Biochemist: The target is a bacterial mRNA interferase, with this sequence: MKSADIYWVNLDPTIGDEIKKKRPVVILNEGHQKHLKLAIVVPITSWRSKLEENPFFVTLEPSQANRLTKKSLIDCFQVRAVSHHRFLEKLGQITEKQMDLIKKSLSLILDIDPEDCE

The starting binder is an antibody Fv: VH: EVQLVESGGDLVKPGGSLKLSCAASGFTFSDYWMSWVRQTPDKRLEWVATIDDDEDEKYYPDTVKGRFTISRDNAKNTLYLQMSSLKSEDTAMYYCTRVPEYDDDDPNLKEYWGQGTSVTVSS VL: NIMMTQSPSSLAVSAGEKVTMNCKSSQSVDNSEDNNNMIAWYQQKPGQSPKLLIYWIDLRLSGVPDRFTGSGSGTDFTLTISSVQTEDLAVYYCHQRDSDNIHTFGGGTKLEIK

Backbone model:
Amino acid sequence: MKSADIYWVNLDPTIGDEIKKKRPVVILNEGHQKHLKLAIVVPITSWRSKLEENPFFVTLEPSQANRLTKKSLIDCFQVRAVSHHRFLEKLGQITEKQMDLIKKSLSLILDIDPEDCE
Amino acid sequence: EVQLVESGGDLVKPGGSLKLSCAASGFTFSDYWMSWVRQTPDKRLEWVATIDDDEDEKYYPDTVKGRFTISRDNAKNTLYLQMSSLKSEDTAMYYCTRVPEYDDDDPNLKEYWGQGTSVTVSS
Amino acid sequence: NIMMTQSPSSLAVSAGEKVTMNCKSSQSVDNSEDNNNMIAWYQQKPGQSPKLLIYWIDLRLSGVPDRFTGSGSGTDFTLTISSVQTEDLAVYYCHQRDSDNIHTFGGGTKLEIK
Repeated sequence: MKSADIYWVNLDPTIGDEIKKKRPVVILNEGHQKHLKLAIVVPITSWRSKLEENPFFVTLEPSQANRLTKKSLIDCFQVRAVSHHRFLEKLGQITEKQMDLIKKSLSLILDIDPEDCE
Repeated sequence: EVQLVESGGDLVKPGGSLKLSCAASGFTFSDYWMSWVRQTPDKRLEWVATIDDDEDEKYYPDTVKGRFTISRDNAKNTLYLQMSSLKSEDTAMYYCTRVPEYDDDDPNLKEYWGQGTSVTVSS
Repeated sequence: NIMMTQSPSSLAVSAGEKVTMNCKSSQSVDNSEDNNNMIAWYQQKPGQSPKLLIYWIDLRLSGVPDRFTGSGSGTDFTLTISSVQTEDLAVYYCHQRDSDNIHTFGGGTKLEIK
């Protein structure tokens, strides 16, 4: 597994409004340290038209590369670290352009000014 | 067990109206997009309409746009197709389908069709 | 609108033979960075509702035998059955869905087993 891959991941157990169940996630960082088996991911959820303008979500159109069957949303606010043991199977991958949109959304969520990062 | 049961097919005259229903069971109906697909007497398949899970988006081909309306009642687990200004070329077996999608907790793509309800438009 | 044209309209083969059927789209259905049209194949056995076999050109649904293979690119797509079985008697439809959620089916290929 590597950055930009989409994998099925078991997100359970969870508490409260944490996104749960088995679902596709985008890998942002697969973890480069050999002794630390964690990845940073953002989950994919059902598309809702009222969320299209929400900057915390990135719209993902279905494609042969990502193998989704309908329009979906990447819920960047639900970014989390997960154990490599939670990963089930690869579904597909996103493009560099889509990864840049996710990073832009995460910068907004984390209150990071891009000009402050060099 | 997932079941989709269509009803309301009938013989109608050109220019008439008809409302089809599809009763869904065995899954959380309100989580899924639904479609109508018809099969004409010459065995051609034609997509008729698609509706998202909460009626925000509805999609139609030009052949039925303005004449047919897809709708759903999530409290009753029922999909509808309101047909008006019916023409002889609307004669077909009408299938209710659950749009192919990955279920929660299952990485395998799932799709389901009903057995159809027959509509005949003739004078 | 994208039209899907299937050929042949029918064919008959003996069990165990290899079968190839073709589907041609009126416009190229290439994988672009943002959007791709989904190419699928449906099987309809006599007296039954259609059943999805293959999506995204070459992905089999769970439970579909591996003798069924989808392939193609651009405007030309094929469904191949490597060793036809008697239960494969059906009409096979290609299908596309575009980025606007418009669906189009091909006219079908009827497969008969001698």

How does it sit on the target?

Structural biologist: VH reaches target Trp47, Arg48 and Ser49 with CDR-H2, while CDR-H3 spans the loop around target Thr69 and the strands bearing Trp8, Glu89 and Leu91. VL lies mainly along the target loop from Pro62 to Thr69. Numbering is sequential along each chain, and I mark binder residues VH or VL. None of these binders has been made or assayed, so structures and outcomes alike are predictions.

Biochemist: The first round puts asparagine in place of VH Asp105, a CDR-H3 residue that grazes target Lys21 and Lys22. What happens?

Structural biologist: It ranks lower, so the starting design remains the parent, our best so far. The asparagine brushes target Lys22 and Leu88. Removing a negative charge near lysines may cost some attraction, even without close contact.

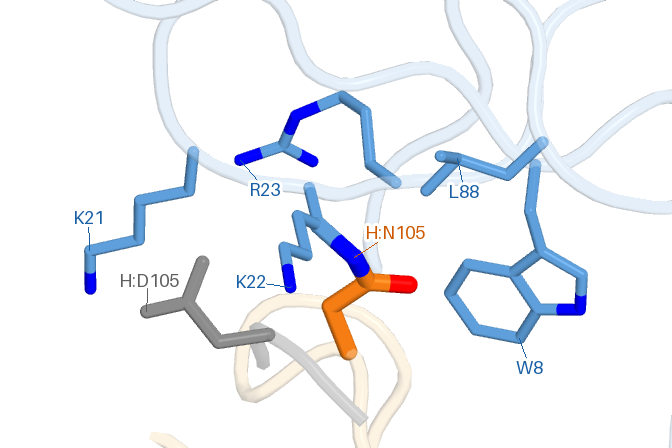
Asparagine in place of VH Asp105 near target Trp8, Lys21, Lys22 and Leu88, with the old side chain gray, the new one orange and target residues blue. Throughout, dashed lines are the polar contacts of just the one model drawn; the text goes by what most predictions agree on, which may be fewer bonds.

Biochemist: What about glutamate in place of VH Asp53, lysine in place of VH Glu101 and tyrosine in place of VL Asn31? The original acids form salt bridges with target Arg48 and Lys70, respectively, and the asparagine skims Gln64.

Structural biologist: That combination is predicted to diminish binding sharply and is dropped. The model cannot place it reliably, so its contacts are unknown. A lysine facing target Lys70 could be repelled, but that substitution isn't isolated.

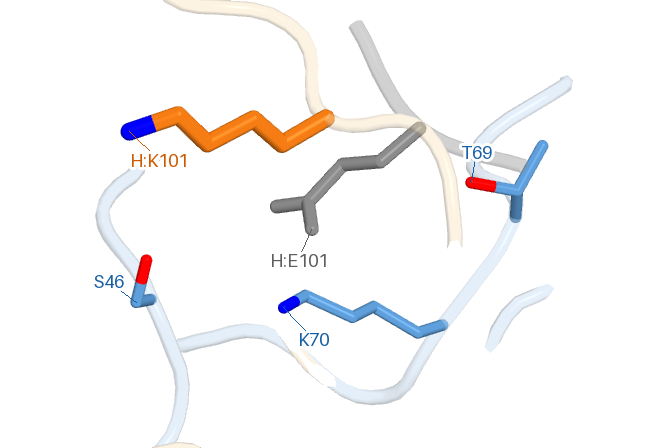
Lysine in place of VH Glu101, laid onto the parent's pose beside target Ser46, Thr69 and Lys70.

Biochemist: VH Pro107 in CDR-H3 rests against target Trp8 and Glu89. How does phenylalanine do in its place?

Structural biologist: It is expected to enhance affinity greatly, and this variant becomes the parent. The ring keeps both contacts and also reaches target Leu88. A larger aromatic side chain probably covers the nonpolar surface of these strands more fully.

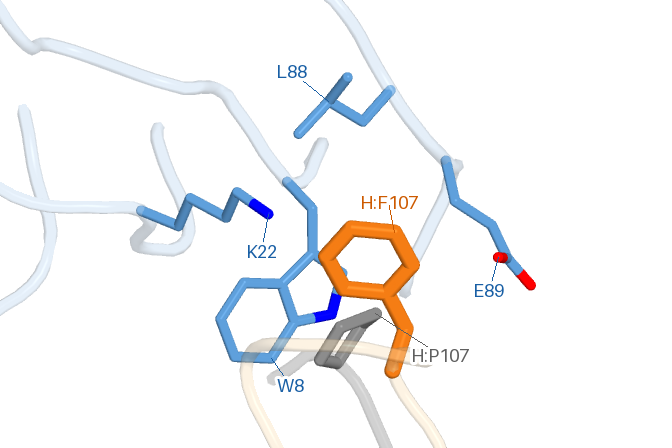
Phenylalanine in place of VH Pro107, with target Trp8, Lys22, Leu88 and Glu89.

Biochemist: Next come phenylalanine in place of VH Glu57, asparagine in place of VL Glu33 and serine in place of VL Arg97. What do the originals touch, and how does it go?

Structural biologist: VH Glu57 lies against target Trp47, VL Glu33 now just grazes target Thr95, and VL Arg97 hydrogen-bonds to the backbone of target Thr69. The variant ranks lower and is set aside. Phenylalanine meets target Trp47 and Ser49, and asparagine gains a backbone hydrogen bond with Ser63 and contact with Ala65. Serine has no stable partner, so losing the arginine's bond may outweigh those gains.

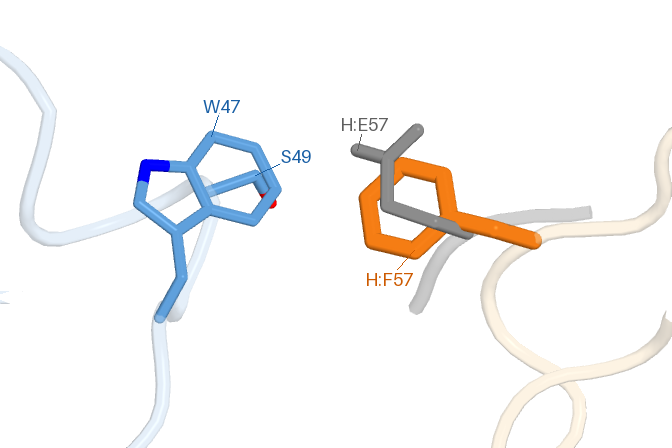
Phenylalanine in place of VH Glu57, with target Trp47 and Ser49.

Biochemist: VL Trp56 in CDR-L2 covers target Pro62, Ser63, Gln64 and Arg67, and hydrogen-bonds to the Leu68 backbone. What does aspartate do in its place?

Structural biologist: The design is far less likely to bind, by the model, and the parent stands. No dependable pose emerges. Presumably a small carboxylate can supply neither the indole's broad surface nor its hydrogen-bond donor.

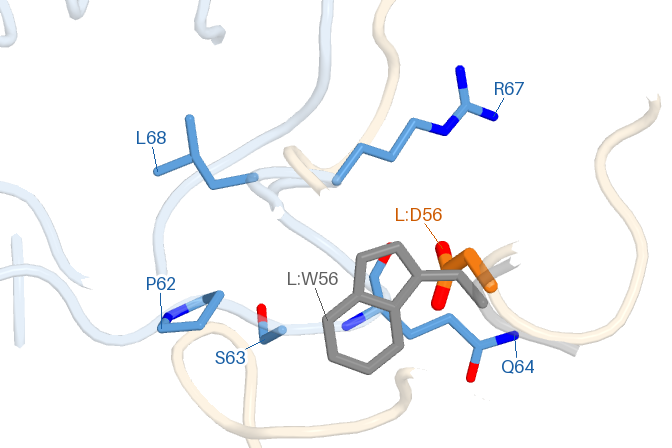
Aspartate in place of VL Trp56, laid onto the parent's pose beside target Pro62, Ser63, Gln64, Arg67 and Leu68.

Biochemist: And threonine in place of VL Asn36 in CDR-L1, which in this parent only brushes target Glu61 and Pro62?

Structural biologist: That is predicted to boost binding and is carried forward. Threonine itself just skims target Pro62 and Ser63, but nearby VL Asp34 now settles against target Ser63. The benefit may be indirect, with the branched side chain adjusting the shape of CDR-L1.

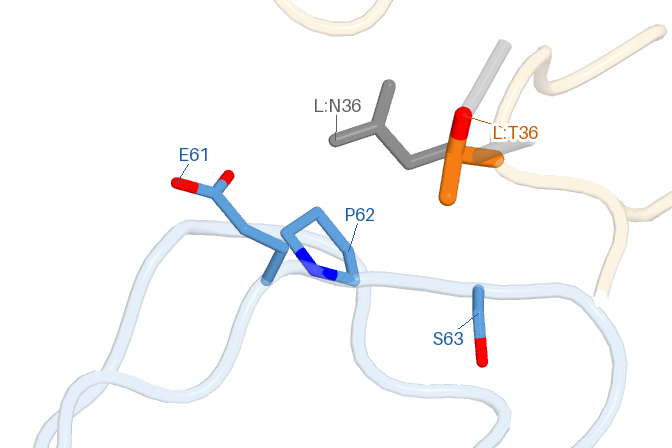
Threonine in place of VL Asn36, with target Glu61, Pro62 and Ser63.

Biochemist: Next door, VL Asn35 shares a backbone-to-backbone hydrogen bond with target Gln64. How does aspartate fare in its place?

Structural biologist: It is expected to reduce affinity greatly, so asparagine stays. The bond disappears, leaving only glancing contact with target Pro62, Ser63 and Gln64. VL Asp34 also loses its hold on target Ser63 and its bond to the Ala65 backbone. Another negative charge beside VL Glu33 and VL Asp34 may push the loop out of position.

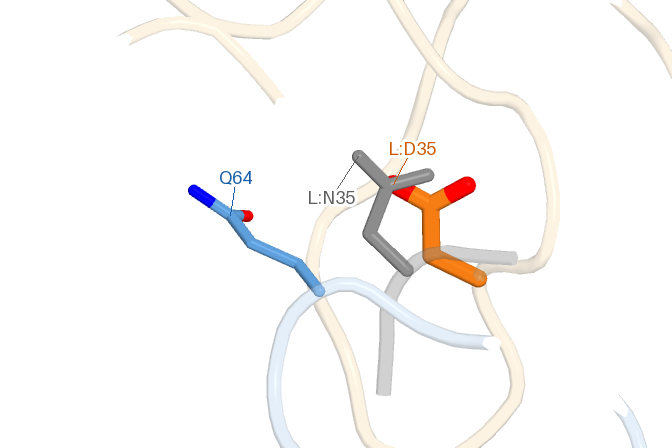
Aspartate in place of VL Asn35, with target Gln64.

Biochemist: Now take leucine in place of VH Glu57, alanine in place of VH Pro100 and tyrosine in place of VL Asn101. The glutamate contacts target Trp47, the proline's backbone bonds to target Thr69, and the asparagine, in CDR-L3, has no lasting contact.

Structural biologist: This ranks higher, and all three enter the parent. Tyrosine lies against target Pro62 and hydrogen-bonds to Glu61 and the Lys71 backbone. Leucine and alanine preserve their predecessors' contacts, while VL Tyr55 leaves target Thr69. The tyrosine's reach is a plausible explanation, though leucine may also suit target Trp47, and the credit cannot be divided.

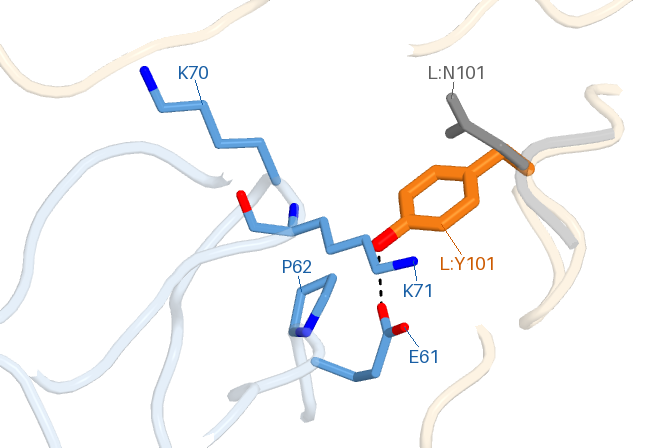
Tyrosine in place of VL Asn101, with target Glu61, Pro62, Lys70 and Lys71.

Biochemist: VH Tyr102 in CDR-H3 sits against target Trp8 and Leu91 and hydrogen-bonds to the Arg67 backbone. What about methionine in its place?

Structural biologist: It is predicted to diminish binding and isn't kept. Methionine retains only target Trp8, although VH Asp104 picks up target Lys22. A flexible nonpolar chain apparently cannot replace a ring that both packs and donates a hydrogen bond.

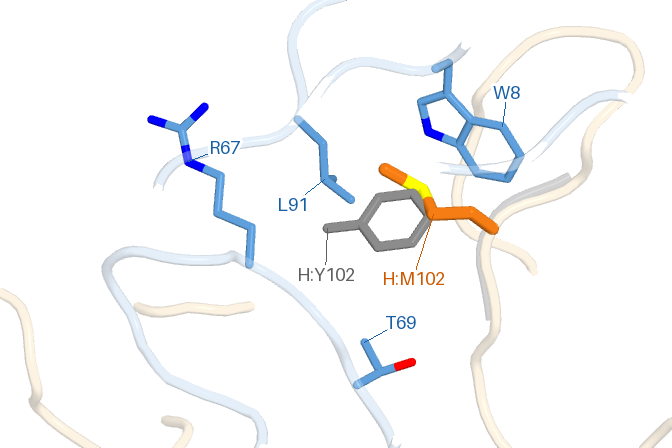
Methionine in place of VH Tyr102, with target Trp8, Arg67, Thr69 and Leu91.

Biochemist: And tyrosine in place of VH Phe107, over target Trp8, Leu88 and Glu89?

Structural biologist: It ranks about the same, so the parent keeps phenylalanine. The contacts are unchanged, suggesting that the ring does the work and the hydroxyl adds little.

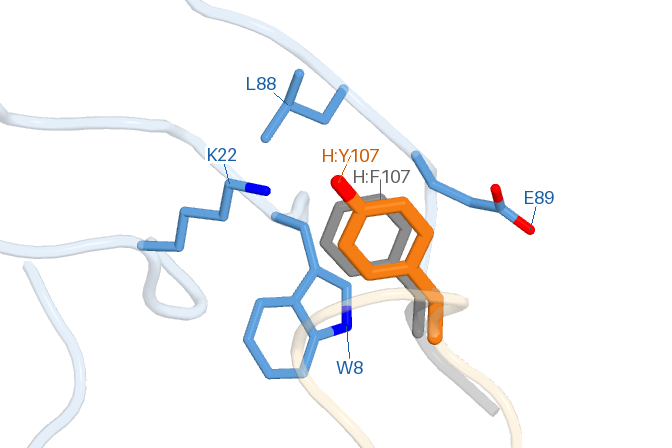
Tyrosine in place of VH Phe107, with target Trp8, Lys22, Leu88 and Glu89.

Biochemist: Another round has serine in place of VH Asp53, proline in place of VH Leu109 and threonine in place of VL Ile57. The aspartate pairs with target Arg48, the leucine rests on Thr69, and the isoleucine grazes Gln64. How does it compare?

Structural biologist: It ranks far lower and is discarded. Serine loses the salt bridge, while proline and threonine keep the old contacts. VH Asp54 stops packing against target Arg48, VH Asp56 loses its bond to the target Ser49 backbone, and VH Asp104 leaves target Trp8, though VH Tyr102 and VL Tyr55 gain target Thr69. CDR-H2 seems to loosen, and proline may also strain CDR-H3.

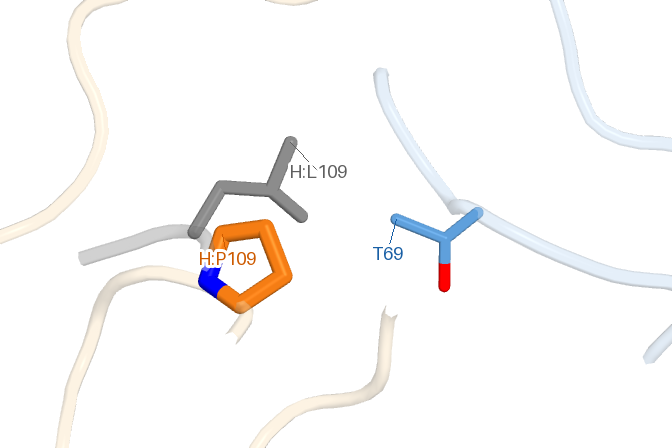
Proline in place of VH Leu109, with target Thr69.

Biochemist: What of valine in place of VH Asp53, tyrosine in place of VH Phe107 and tryptophan in place of VL Tyr101? Those involve the salt bridge to target Arg48, the patch around Trp8, and the contacts with Glu61, Pro62 and Lys71.

Structural biologist: Together they are expected to reduce affinity, so none is kept. Valine hardly reaches target Arg48, neighboring CDR-H2 contacts slip again, and VH Glu101 stops packing against target Lys70. Tryptophan covers target Pro62, Lys70 and Lys71 without the former hydrogen bonds. VH Tyr107 keeps its contacts and is neutral alone, which points to the other two substitutions and their lost polar interactions.

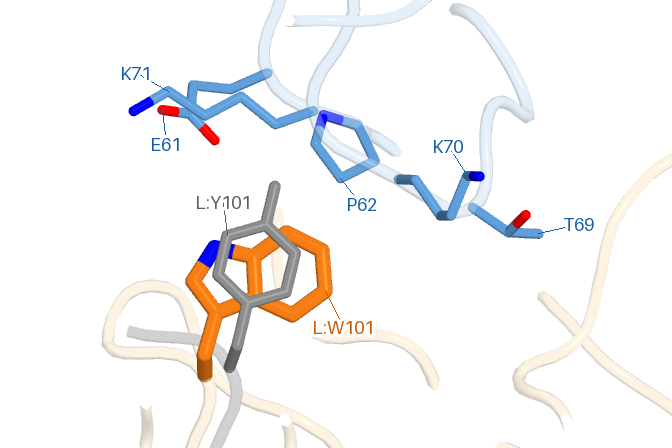
Tryptophan in place of VL Tyr101, with target Glu61, Pro62, Lys70 and Lys71.

Biochemist: How about proline in place of VH Tyr102, the residue touching target Trp8, Leu91 and Arg67?

Structural biologist: By the model, that design is less likely to bind, and tyrosine stays. Proline reaches only target Trp8, which VH Asp104 now leaves, while VL Tyr55 regains target Thr69. As with methionine, losing target Leu91 and the backbone bond probably matters.

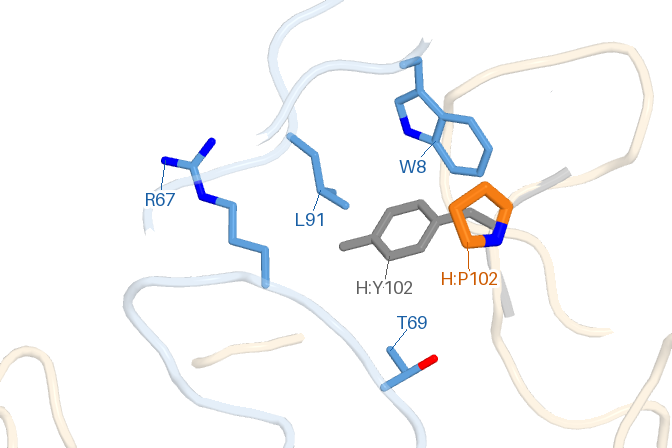
Proline in place of VH Tyr102, with target Trp8, Arg67, Thr69 and Leu91.

Biochemist: Then there is aspartate in place of that same VH Tyr102, glutamine in place of VL Ile57, which skims target Gln64, and phenylalanine in place of VL Tyr101, which bonds to target Glu61 and Lys71. The result?

Structural biologist: The set is predicted to diminish binding steeply and is dropped. Aspartate keeps only target Trp8, glutamine still skims Gln64, and phenylalanine, lacking the hydroxyl, keeps only Pro62. VH Phe107 trades target Glu89 for Lys22, VH Asp104 leaves target Trp8, and VL Asp34 loses its bond to target Ser63. Removing both tyrosines' hydrogen bonds may compound the cost.

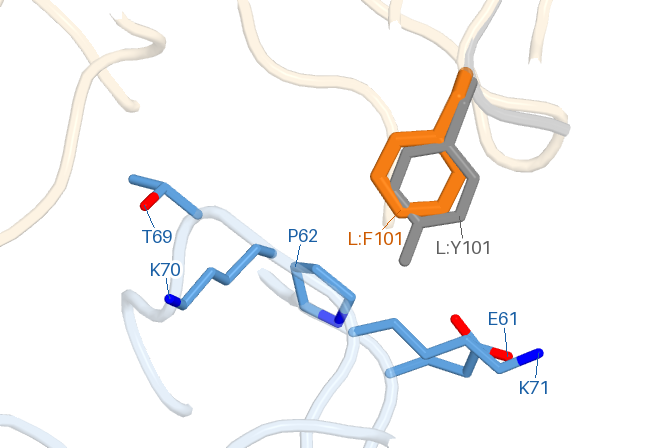
Phenylalanine in place of VL Tyr101, with target Glu61, Pro62, Lys70 and Lys71.

Biochemist: What happens with asparagine in place of both VH Asp54 and VL Asp34, plus phenylalanine in place of framework residue VL Tyr55?

Structural biologist: In the parent, VH Asp54 forms a salt bridge with target Arg48, VL Asp34 bonds to target Ser63 and the Ala65 backbone and touches Thr95, and VL Tyr55 grazes target Arg67. Predicted affinity is about unchanged, and the parent stands. VH Asn54 still lies against target Arg48, VL Asn34 only brushes target Ser63 and Thr95, and the phenylalanine has no stable contact. Target Thr69 loses VH Leu109 but gains VH Tyr102 and a hydrogen bond from VH Glu101, which may offset the losses.

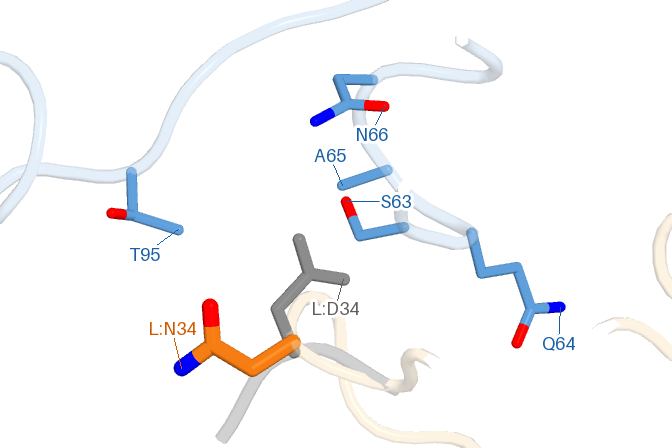
Asparagine in place of VL Asp34, with target Ser63, Gln64, Ala65 and Thr95.

Biochemist: And arginine in place of VH Asp54, tryptophan in place of VH Tyr102 and serine in place of VH Asp104? The first pairs with target Arg48, the second contacts Trp8, Leu91 and Arg67, and the third rests on Trp8.

Structural biologist: The variant ranks about level with the parent, which is retained. Tryptophan reproduces the tyrosine's packing and backbone bond, plausibly through its indole NH. Serine still touches target Trp8, and arginine lies against Arg48 despite the like charge. Target Thr69 loses VH Leu109 but gains VL Tyr55 and a bond from VH Glu101, so compensation is possible here too.

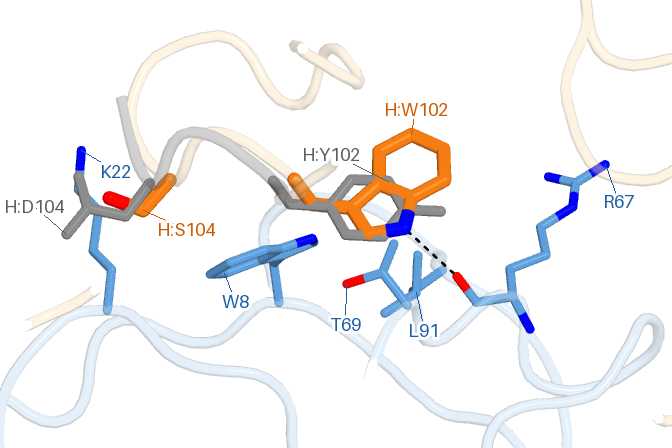
Tryptophan in place of VH Tyr102 and serine in place of VH Asp104, with target Trp8, Lys22, Arg67, Thr69 and Leu91.

Biochemist: Which design comes out best overall?

Structural biologist: The one carrying VH Leu57, VH Ala100, VH Phe107, VL Thr36 and VL Tyr101. It ranks far higher than the start, and its interface is predicted with confidence.

Its sequence is: VH: EVQLVESGGDLVKPGGSLKLSCAASGFTFSDYWMSWVRQTPDKRLEWVATIDDDEDLKYYPDTVKGRFTISRDNAKNTLYLQMSSLKSEDTAMYYCTRVAEYDDDDFNLKEYWGQGTSVTVSS VL: NIMMTQSPSSLAVSAGEKVTMNCKSSQSVDNSEDNTNMIAWYQQKPGQSPKLLIYWIDLRLSGVPDRFTGSGSGTDFTLTISSVQTEDLAVYYCHQRDSDYIHTFGGGTKLEIK

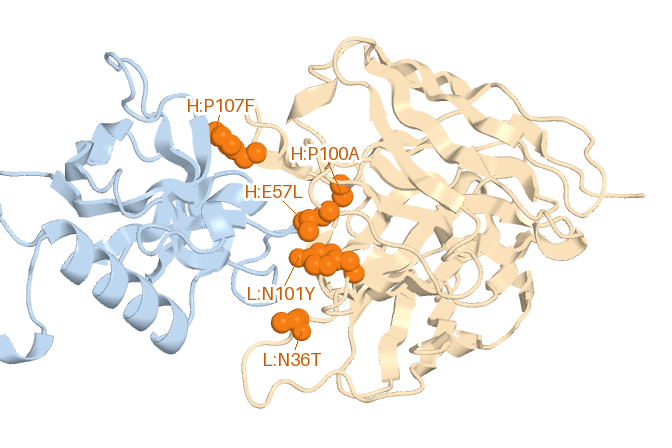
The whole final complex, with the target pale blue, the binder pale orange and side chains that differ from the start as orange spheres.

Biochemist: So what does this target want from a binder?

Structural biologist: The predictions favor aromatic rings over the strands around target Trp8: phenylalanine or tyrosine at VH 107, and a ring that donates a hydrogen bond at VH 102, meaning tyrosine or perhaps tryptophan. Along the target loop from Glu61 to Lys71, they favor the broad ring of VL Trp56 and the neutral VL Asn35 and VL Thr36.

On the less certain evidence of combined substitutions, they also favor hydrogen bonds from VL Tyr101 and VL Arg97, and acids at VH 53 and VH 101 facing target Arg48 and Lys70. VH 54 appears more tolerant. They argue against neutralizing VH Asp105, putting aspartate at VL 35 or VL 56, or giving up the aromatic ring at VH 102.